Substitutions in a nanobody designed against an ArnR1-like winged helix-turn-helix protein

Target, an ArnR1-like winged helix-turn-helix domain-containing protein from Nitrososphaerota: MKPYRSRLKIVLDILTAISEESGKVSKILLYANLSYDRLMKYLNELLEKGLIEEEMGEYRLTEKGYRFLEELRRAEKLAEAFGFKF

Starting nanobody: EVQLQASGGGFVQPGGSLRLSCAASGSITRFAEIGWFRQAPGKEREFVSAIDTGSDGDSYYADSVKGRFTISRDNSKNTVYLQMNSLRAEDTATYYCAPLNPRYYRRNKNYWGQGTQVTVSS

A model of the two together, with the target as the first chain:
Amino acid sequence: MKPYRSRLKIVLDILTAISEESGKVSKILLYANLSYDRLMKYLNELLEKGLIEEEMGEYRLTEKGYRFLEELRRAEKLAEAFGFKF
Amino acid sequence: EVQLQASGGGFVQPGGSLRLSCAASGSITRFAEIGWFRQAPGKEREFVSAIDTGSDGDSYYADSVKGRFTISRDNSKNTVYLQMNSLRAEDTATYYCAPLNPRYYRRNKNYWGQGTQVTVSS
Repeated sequence: MKPYRSRLKIVLDILTAISEESGKVSKILLYANLSYDRLMKYLNELLEKGLIEEEMGEYRLTEKGYRFLEELRRAEKLAEAFGFKF
Repeated sequence: EVQLQASGGGFVQPGGSLRLSCAASGSITRFAEIGWFRQAPGKEREFVSAIDTGSDGDSYYADSVKGRFTISRDNSKNTVYLQMNSLRAEDTATYYCAPLNPRYYRRNKNYWGQGTQVTVSS
């Protein structure tokens, strides 16, 4: 059973997987707990927004992507400190 | 564009084995990863296994198949294999192979192809 997550939480989980685990699609798929079709759509969106880049079938965060991830983590931590969740 | 065709399905009793093939019409090394997926009637298509088709050859498995299934490749034959051992009724599904590539997914209207049926029943 897959827990419901906001789109922003899903993006956070994908960027976290790429930055901390692996840029391979198979590993991102297993880490992010998404259907394959959904992951492909998110990865294409993140590519188009310039938050990730592709090199020989592996993904990594761009400089903009790292900054976005850092700010998302800060926002999540702040929200959780007041009892709210993404 | 390079096409992938899954084959090798069939009927097998619980505890039996099958070997699936994923044949490409061209070089598989142009894909970073090729994966196996499966879909049972009334269920969503799920990830089974993937293999790096480049120099490393690393392989990955869904928890439900670890220890029972082995993915492998033969780059000279442009083919990926899925050896399925200790088969169970819950492994019954149509099996598909596809590149794990977002751009290919978006461009290819025949991404999944026809698949190959595996039926595990006593």

The site comprised the target's helical residues V25 to L30 and Y36 to L47, strand residues E54 and Y59, and nearby loops. The binder's CDR3 lay against the helices, CDR1 hydrogen-bonded to target V25 and S26, CDR2 paired with target K24, and framework aromatics covered target L29, L30 and Y36. Each chain is numbered sequentially, without an antibody numbering scheme.

All structures and outcomes here were computed, and none was measured. Each round made substitutions in the binder that was best so far, called the incumbent, and was compared with it.

Round 1 altered the binder by A to Y at position 32, E to N at 33, L to K at 100 and Y to F at 111. Its predicted grip was thereby greatly loosened. No reliable pose emerged. Removing the carboxylate that bonded to target V25 and S26, or placing a charge against V25, could each have contributed.

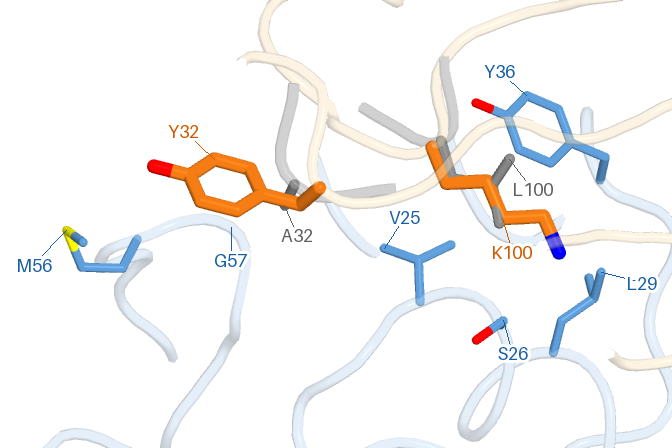
L to K at 100 and A to Y at 32 near target V25, S26 and G57, with old side chains gray, new ones orange and target residues blue. Throughout, dashed lines are the polar contacts of just the one model drawn; the text counts only contacts that most of the models share.

In round 2, A to I at position 32, D to T at 58, L to V at 100 and P to I at 102 made predicted binding weaker. Binder T58 lost the salt bridge to target K24, and V100 no longer reached target S26. Binder I102 still packed against target M40 and L43 but lacked proline's contact with Y59 and backbone hydrogen bond to N44. The effects could not be separated.

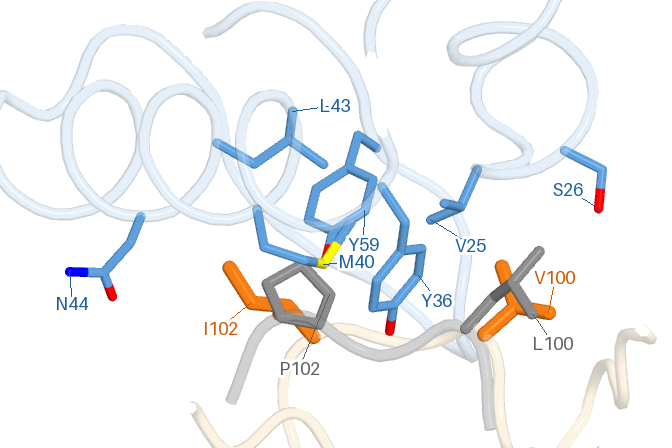
P to I at 102 and L to V at 100 near target V25, S26, M40 and L43.

According to the prediction, the round 3 variant, with L to F at position 100, P to A at 102, Y to L at 105 and Y to I at 111, bound worse than the incumbent. Binder F100 additionally reached target Y36, but the small A102 gave up the packing against target M40 and L43. Replacing the tyrosines also removed their hydrogen bonds to target D37 and Y36.

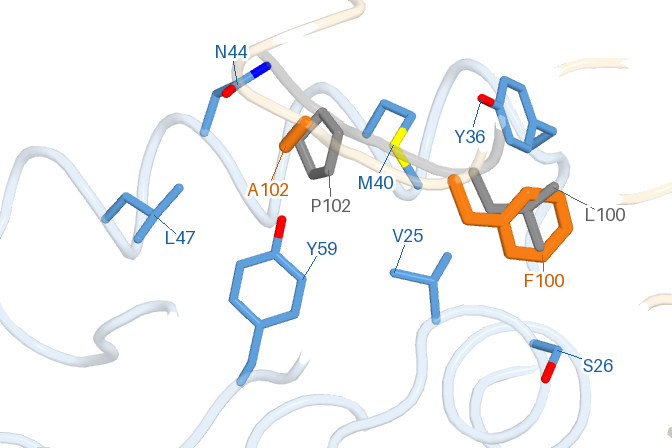
P to A at 102 and L to F at 100 near target V25, Y36, M40 and Y59.

In the presence of Y to F at position 105 and Y to I at 111, in round 4, modelled binding appeared diminished. Binder F105 retained only target M40, losing Y36 and the hydrogen bond to D37, while I111 touched target Y36 without bonding to it. The hydroxyl at 105 may have helped hold its ring in place, although neither substitution was tested alone.

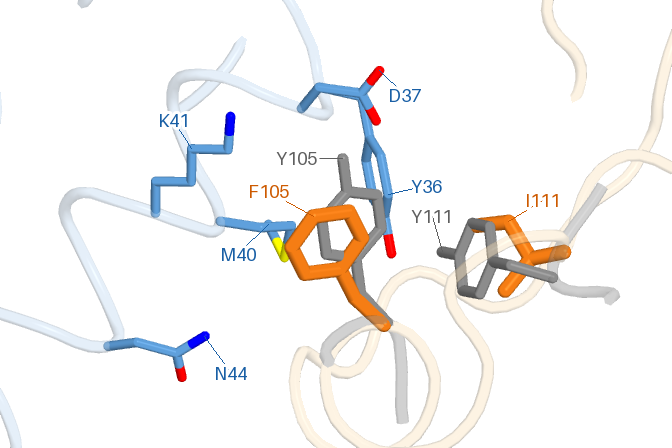
Y to F at 105 and Y to I at 111 near target Y36, D37 and M40.

After L to I at position 100 in round 5, the binder was predicted to hold the target more loosely than the incumbent did. Leucine had packed against target V25 and S26, whereas isoleucine met V25 and Y36. A new hydrogen bond from binder E44 to target S35 did not compensate. Because the two residues are isomers, this isolated substitution suggested that shape mattered here as well as hydrophobicity.

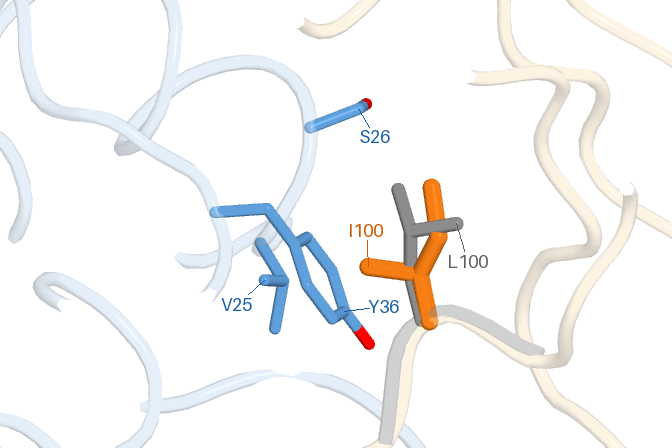
L to I at 100 near target V25, S26 and Y36.

When round 6 introduced D to N at position 52, P to K at 99, L to Y at 100 and R to Y at 103, predicted binding declined sharply. The variant could not be placed with confidence. The substitutions removed the charges that had paired with target K24 and E54 and enlarged neighboring CDR3 residues beside target Y36 and V25, leaving several possible causes.

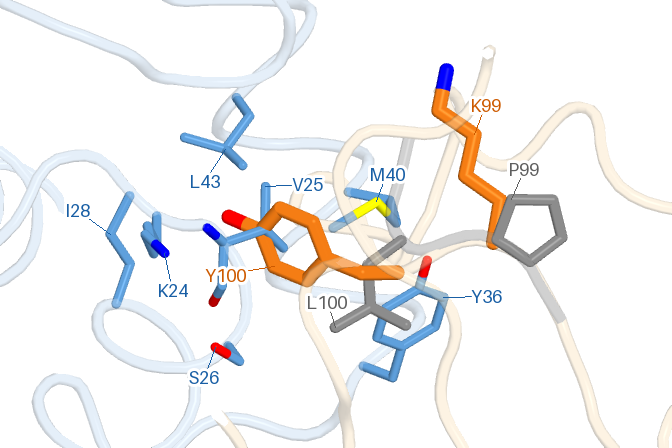
L to Y at 100 and P to K at 99 near target V25, S26 and Y36, with the variant laid onto the earlier pose.

Round 7 changed D to E at position 56, L to D at 100, P to A at 102 and R to I at 103. The computed grip was much loosened, and again no dependable pose was found. Binder D56 had only grazed target K24, so the likelier costs were a charge against target V25, less bulk against M40 and L43, and the missing partner for E54.

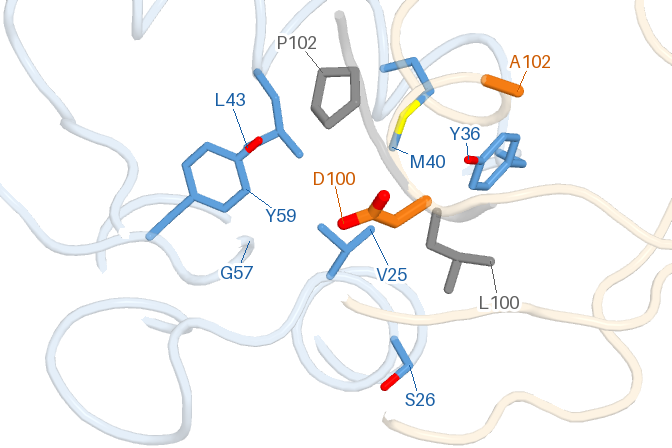
L to D at 100 and P to A at 102 near target V25, M40 and L43, with the variant laid onto the earlier pose.

In round 8, D to R at position 58 and Y to S at 105 weakened predicted binding. Neither new residue kept a stable contact. Arginine could not pair with the similarly charged target K24, and serine was presumably too short to span target Y36, D37 and M40.

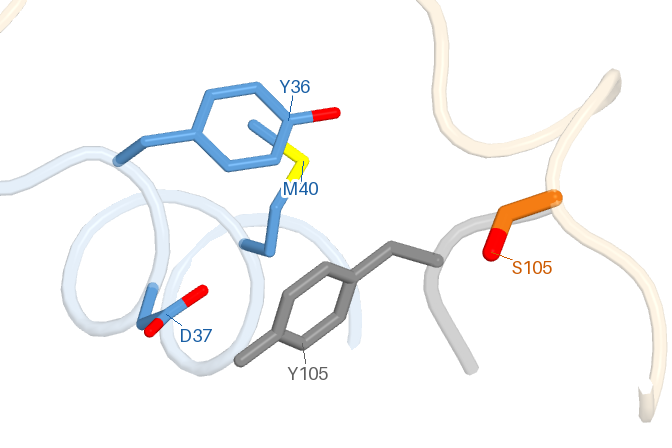
Y to S at 105 near target Y36, D37 and M40.

The round 9 variant, with E to D at position 33, N to R at 101, R to N at 103 and Y to W at 111, was predicted to bind worse than the incumbent. Binder R101 took over the salt bridge to target E54, but W111 left target Y36 and the shorter D33 lost the bond to the backbone of target S26. The pose shifted, and some contacts with target K24 and L30 disappeared.

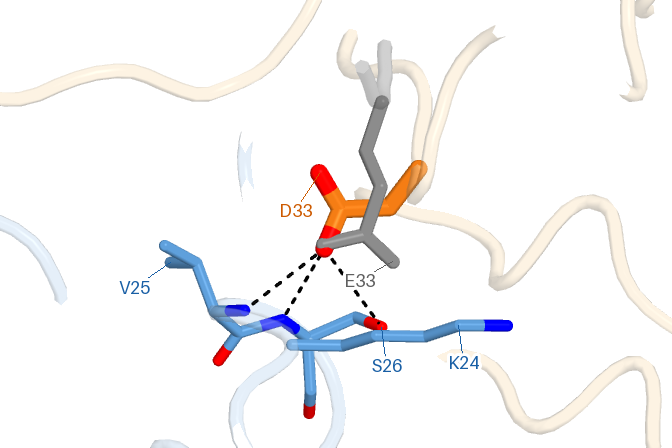
E to D at 33 near target K24, V25 and S26.

With E to D at position 33 and Y to V at 105, in round 10, computed binding appeared reduced. Binder D33 kept the hydrogen bonds to target V25 and S26, while V105 made no lasting contact. The pose moved again, separating binder D58 and Y60 from target K24. Both aspartate variants had shifted, suggesting that the shorter side chain drew the binder out of position to reach its partners.

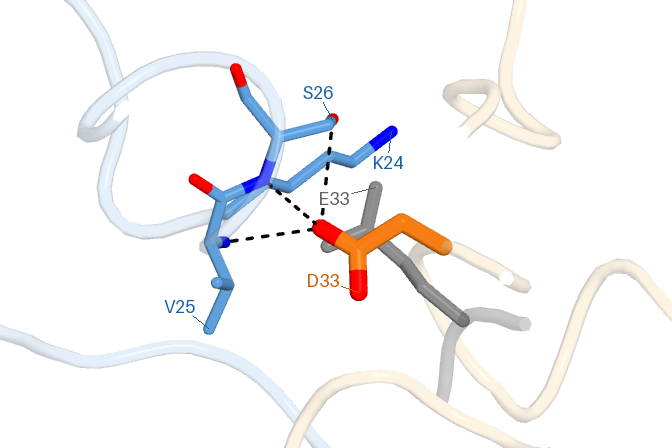
E to D at 33 beside target K24, V25 and S26.

After D to E at position 58 and Y to F at 111 in round 11, the binder was expected to hold on about as tightly as the incumbent, which was retained. Binder E58 preserved the salt bridge to target K24, and F111 still packed against target Y36. The hydroxyl at 111 therefore seemed dispensable.

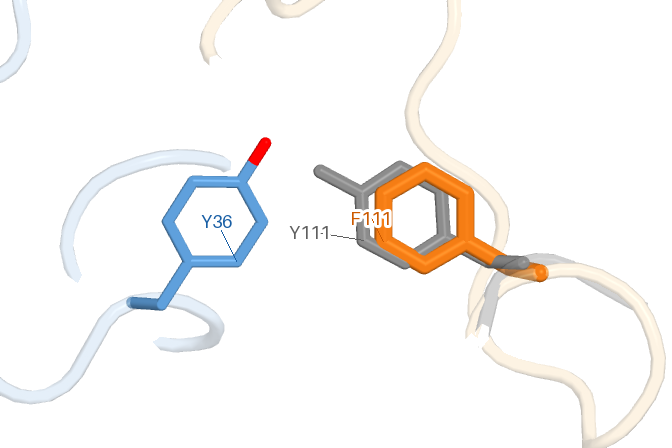
Y to F at 111 beside target Y36.

When A to F at position 32 and R to L at 106 were introduced in round 12, predicted binding improved, and the variant became the incumbent. Binder F32 extended the CDR1 contact from target G57 to M56. Binder L106 packed against target N44 in place of arginine's salt bridge to E48, and binder D58 lost its pairing with target K24. Added packing may have outweighed these exposed charge pairs, though neither substitution could be credited alone.

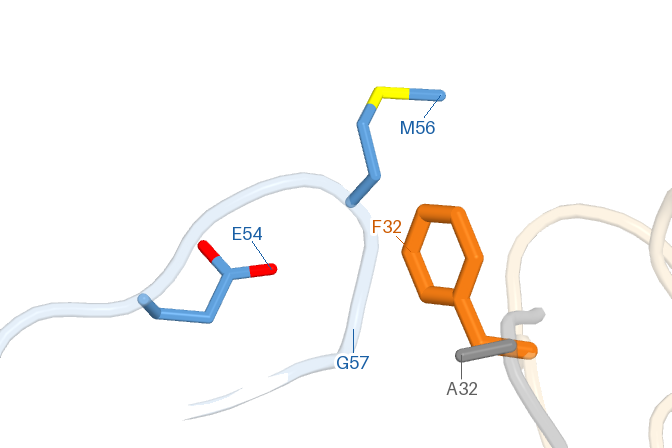
A to F at 32 near target E54, M56 and G57.

Round 13 altered the binder by S to R at position 55. Its modelled grip was thereby tightened, and the substitution was carried forward. Serine had made no consistent contact, whereas arginine reached from CDR2 to form a salt bridge with target E58 and hydrogen bonds to the backbone of target M56 and G57. These gains apparently exceeded any repulsion from nearby target K24.

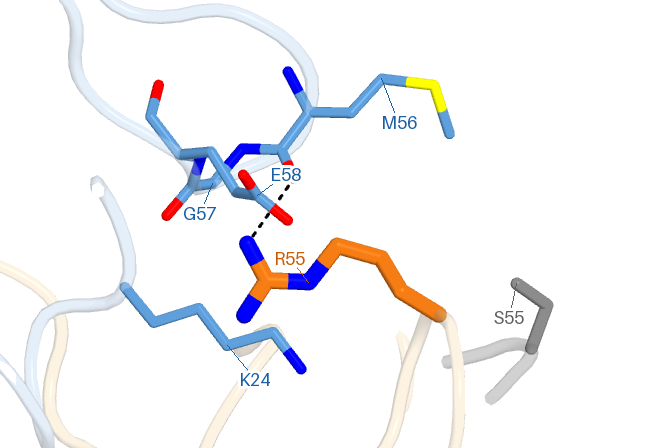
S to R at 55 near target K24, M56, G57 and E58.

In round 14, I to V at position 34 and N to D at 101 made predicted binding no different, and the incumbent stayed. Binder position 34 remained out of steady contact, and 101 only brushed target M40 in either form, consistent with the neutral result.

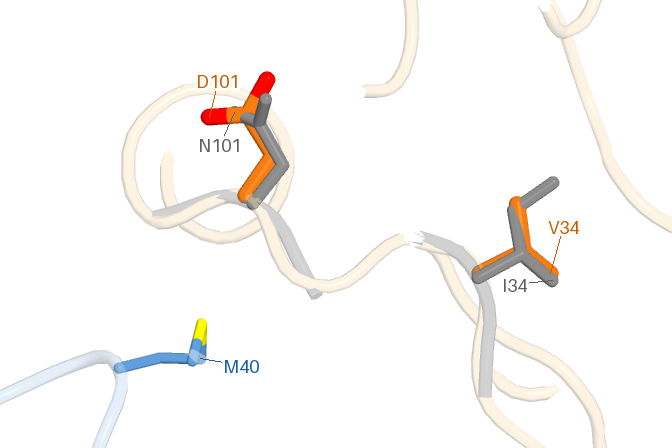
N to D at 101 and I to V at 34, shown with target M40.

According to the prediction, the round 15 variant, with F to L at position 32, D to N at 52, P to G at 102 and Y to W at 105, bound far worse than the incumbent. Binder W105 reproduced tyrosine's contacts, including the hydrogen bond to target D37, so the loss more plausibly arose elsewhere. Binder G102 offered no side chain to target M40 and L43, N52 lost the salt bridge to target K24, and L32 scarcely reached target M56.

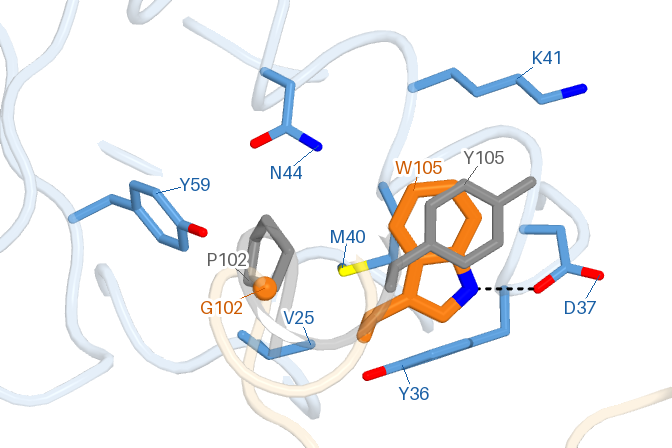
Y to W at 105 and P to G at 102 near target Y36, D37, M40 and Y59.

In the presence of P to D at position 102 and Y to L at 105, in round 16, modelled binding appeared diminished. Neither residue stayed in contact, and binder L106 also left target N44. Aspartate was probably ill suited to the nonpolar surface of target M40 and L43, and leucine could not hydrogen-bond to D37.

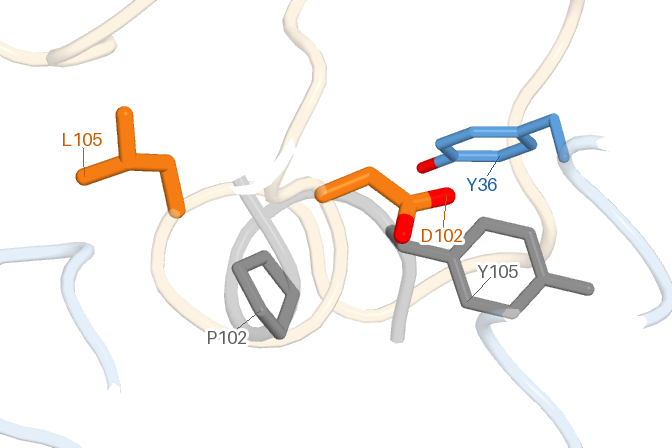
Y to L at 105 and P to D at 102, shown with target Y36 and the old binder laid onto the new pose.

After Y to Q at position 105 and Y to I at 111 in round 17, the predicted hold was looser than the incumbent's. Binder Q105 touched only target M40, giving up Y36, D37 and K41. Binder I111 stayed against target Y36, but A98 and L100 lost it. A flexible polar side chain seemed a poor replacement for the ring at 105.

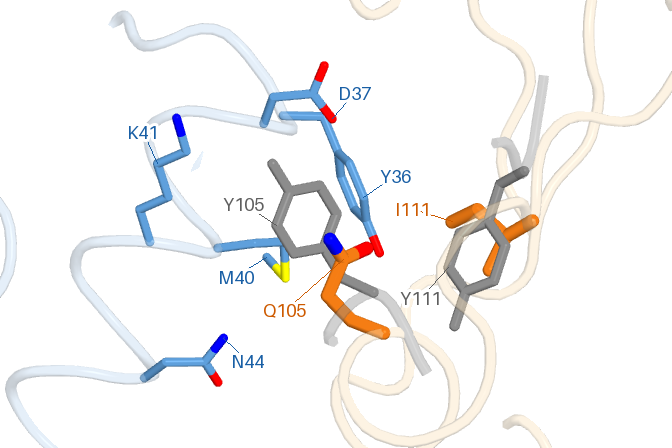
Y to Q at 105 and Y to I at 111 near target Y36, D37, M40 and K41.

When round 18 introduced F to A at position 32, G to S at 57, N to D at 101 and P to L at 102, predicted binding improved, and the variant became the incumbent. Binder L102 packed against target M40, L43 and N44, and the backbone of D101 hydrogen-bonded to target Y36. Binder S57 made no stable contact, while A32 and R55 both lost target M56. Leucine's fit was a plausible cause, since D at 101 had been neutral in round 14, but it was not isolated.

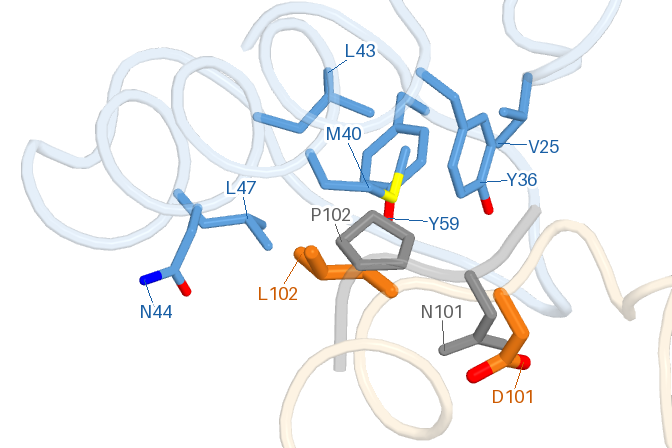
P to L at 102 and N to D at 101 near target Y36, M40, L43 and N44.

This was the best design overall, with a confidently modelled interface and far better predicted binding than the start. It carried S to R at position 55, G to S at 57, N to D at 101, P to L at 102 and R to L at 106, with position 32 back to alanine. Binder R55 and L106 were no longer among its main contacts.

Final nanobody: EVQLQASGGGFVQPGGSLRLSCAASGSITRFAEIGWFRQAPGKEREFVSAIDTGRDSDSYYADSVKGRFTISRDNSKNTVYLQMNSLRAEDTATYYCAPLDLRYYLRNKNYWGQGTQVTVSS

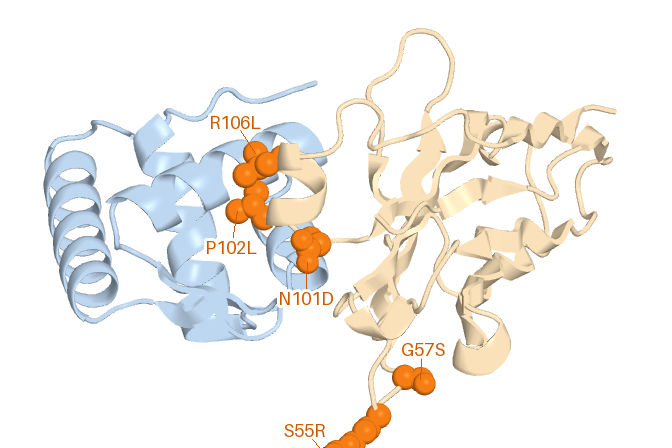
The whole final complex, with the target pale blue, the binder pale orange and side chains that differ from the start as orange spheres.

For this target, the predictions favored a largely hydrophobic CDR3 flanked by polar anchors. They favored leucine at binder position 100 against target V25 and S26, leucine or proline at 102 against M40 and L43, and tyrosine at 105 to cover Y36 and M40 while bonding to D37. Binder F37, F47 and W112 supplied further packing against target L29, L30 and Y36. The preferred polar anchors were binder E33 for target V25 and S26, D52 for K24 and R103 for E54. Arginine at 55 helped when introduced, and an acidic residue suited 58, although its salt bridge was not essential.

The predictions disfavored charged residues at 100 or 102, glycine or alanine at 102, side chains at 105 lacking either a ring or a hydrogen-bond donor, and a shorter acid at 33. Most of these preferences were inferred from combined substitutions, and only those at 55 and 100 had support from a single substitution.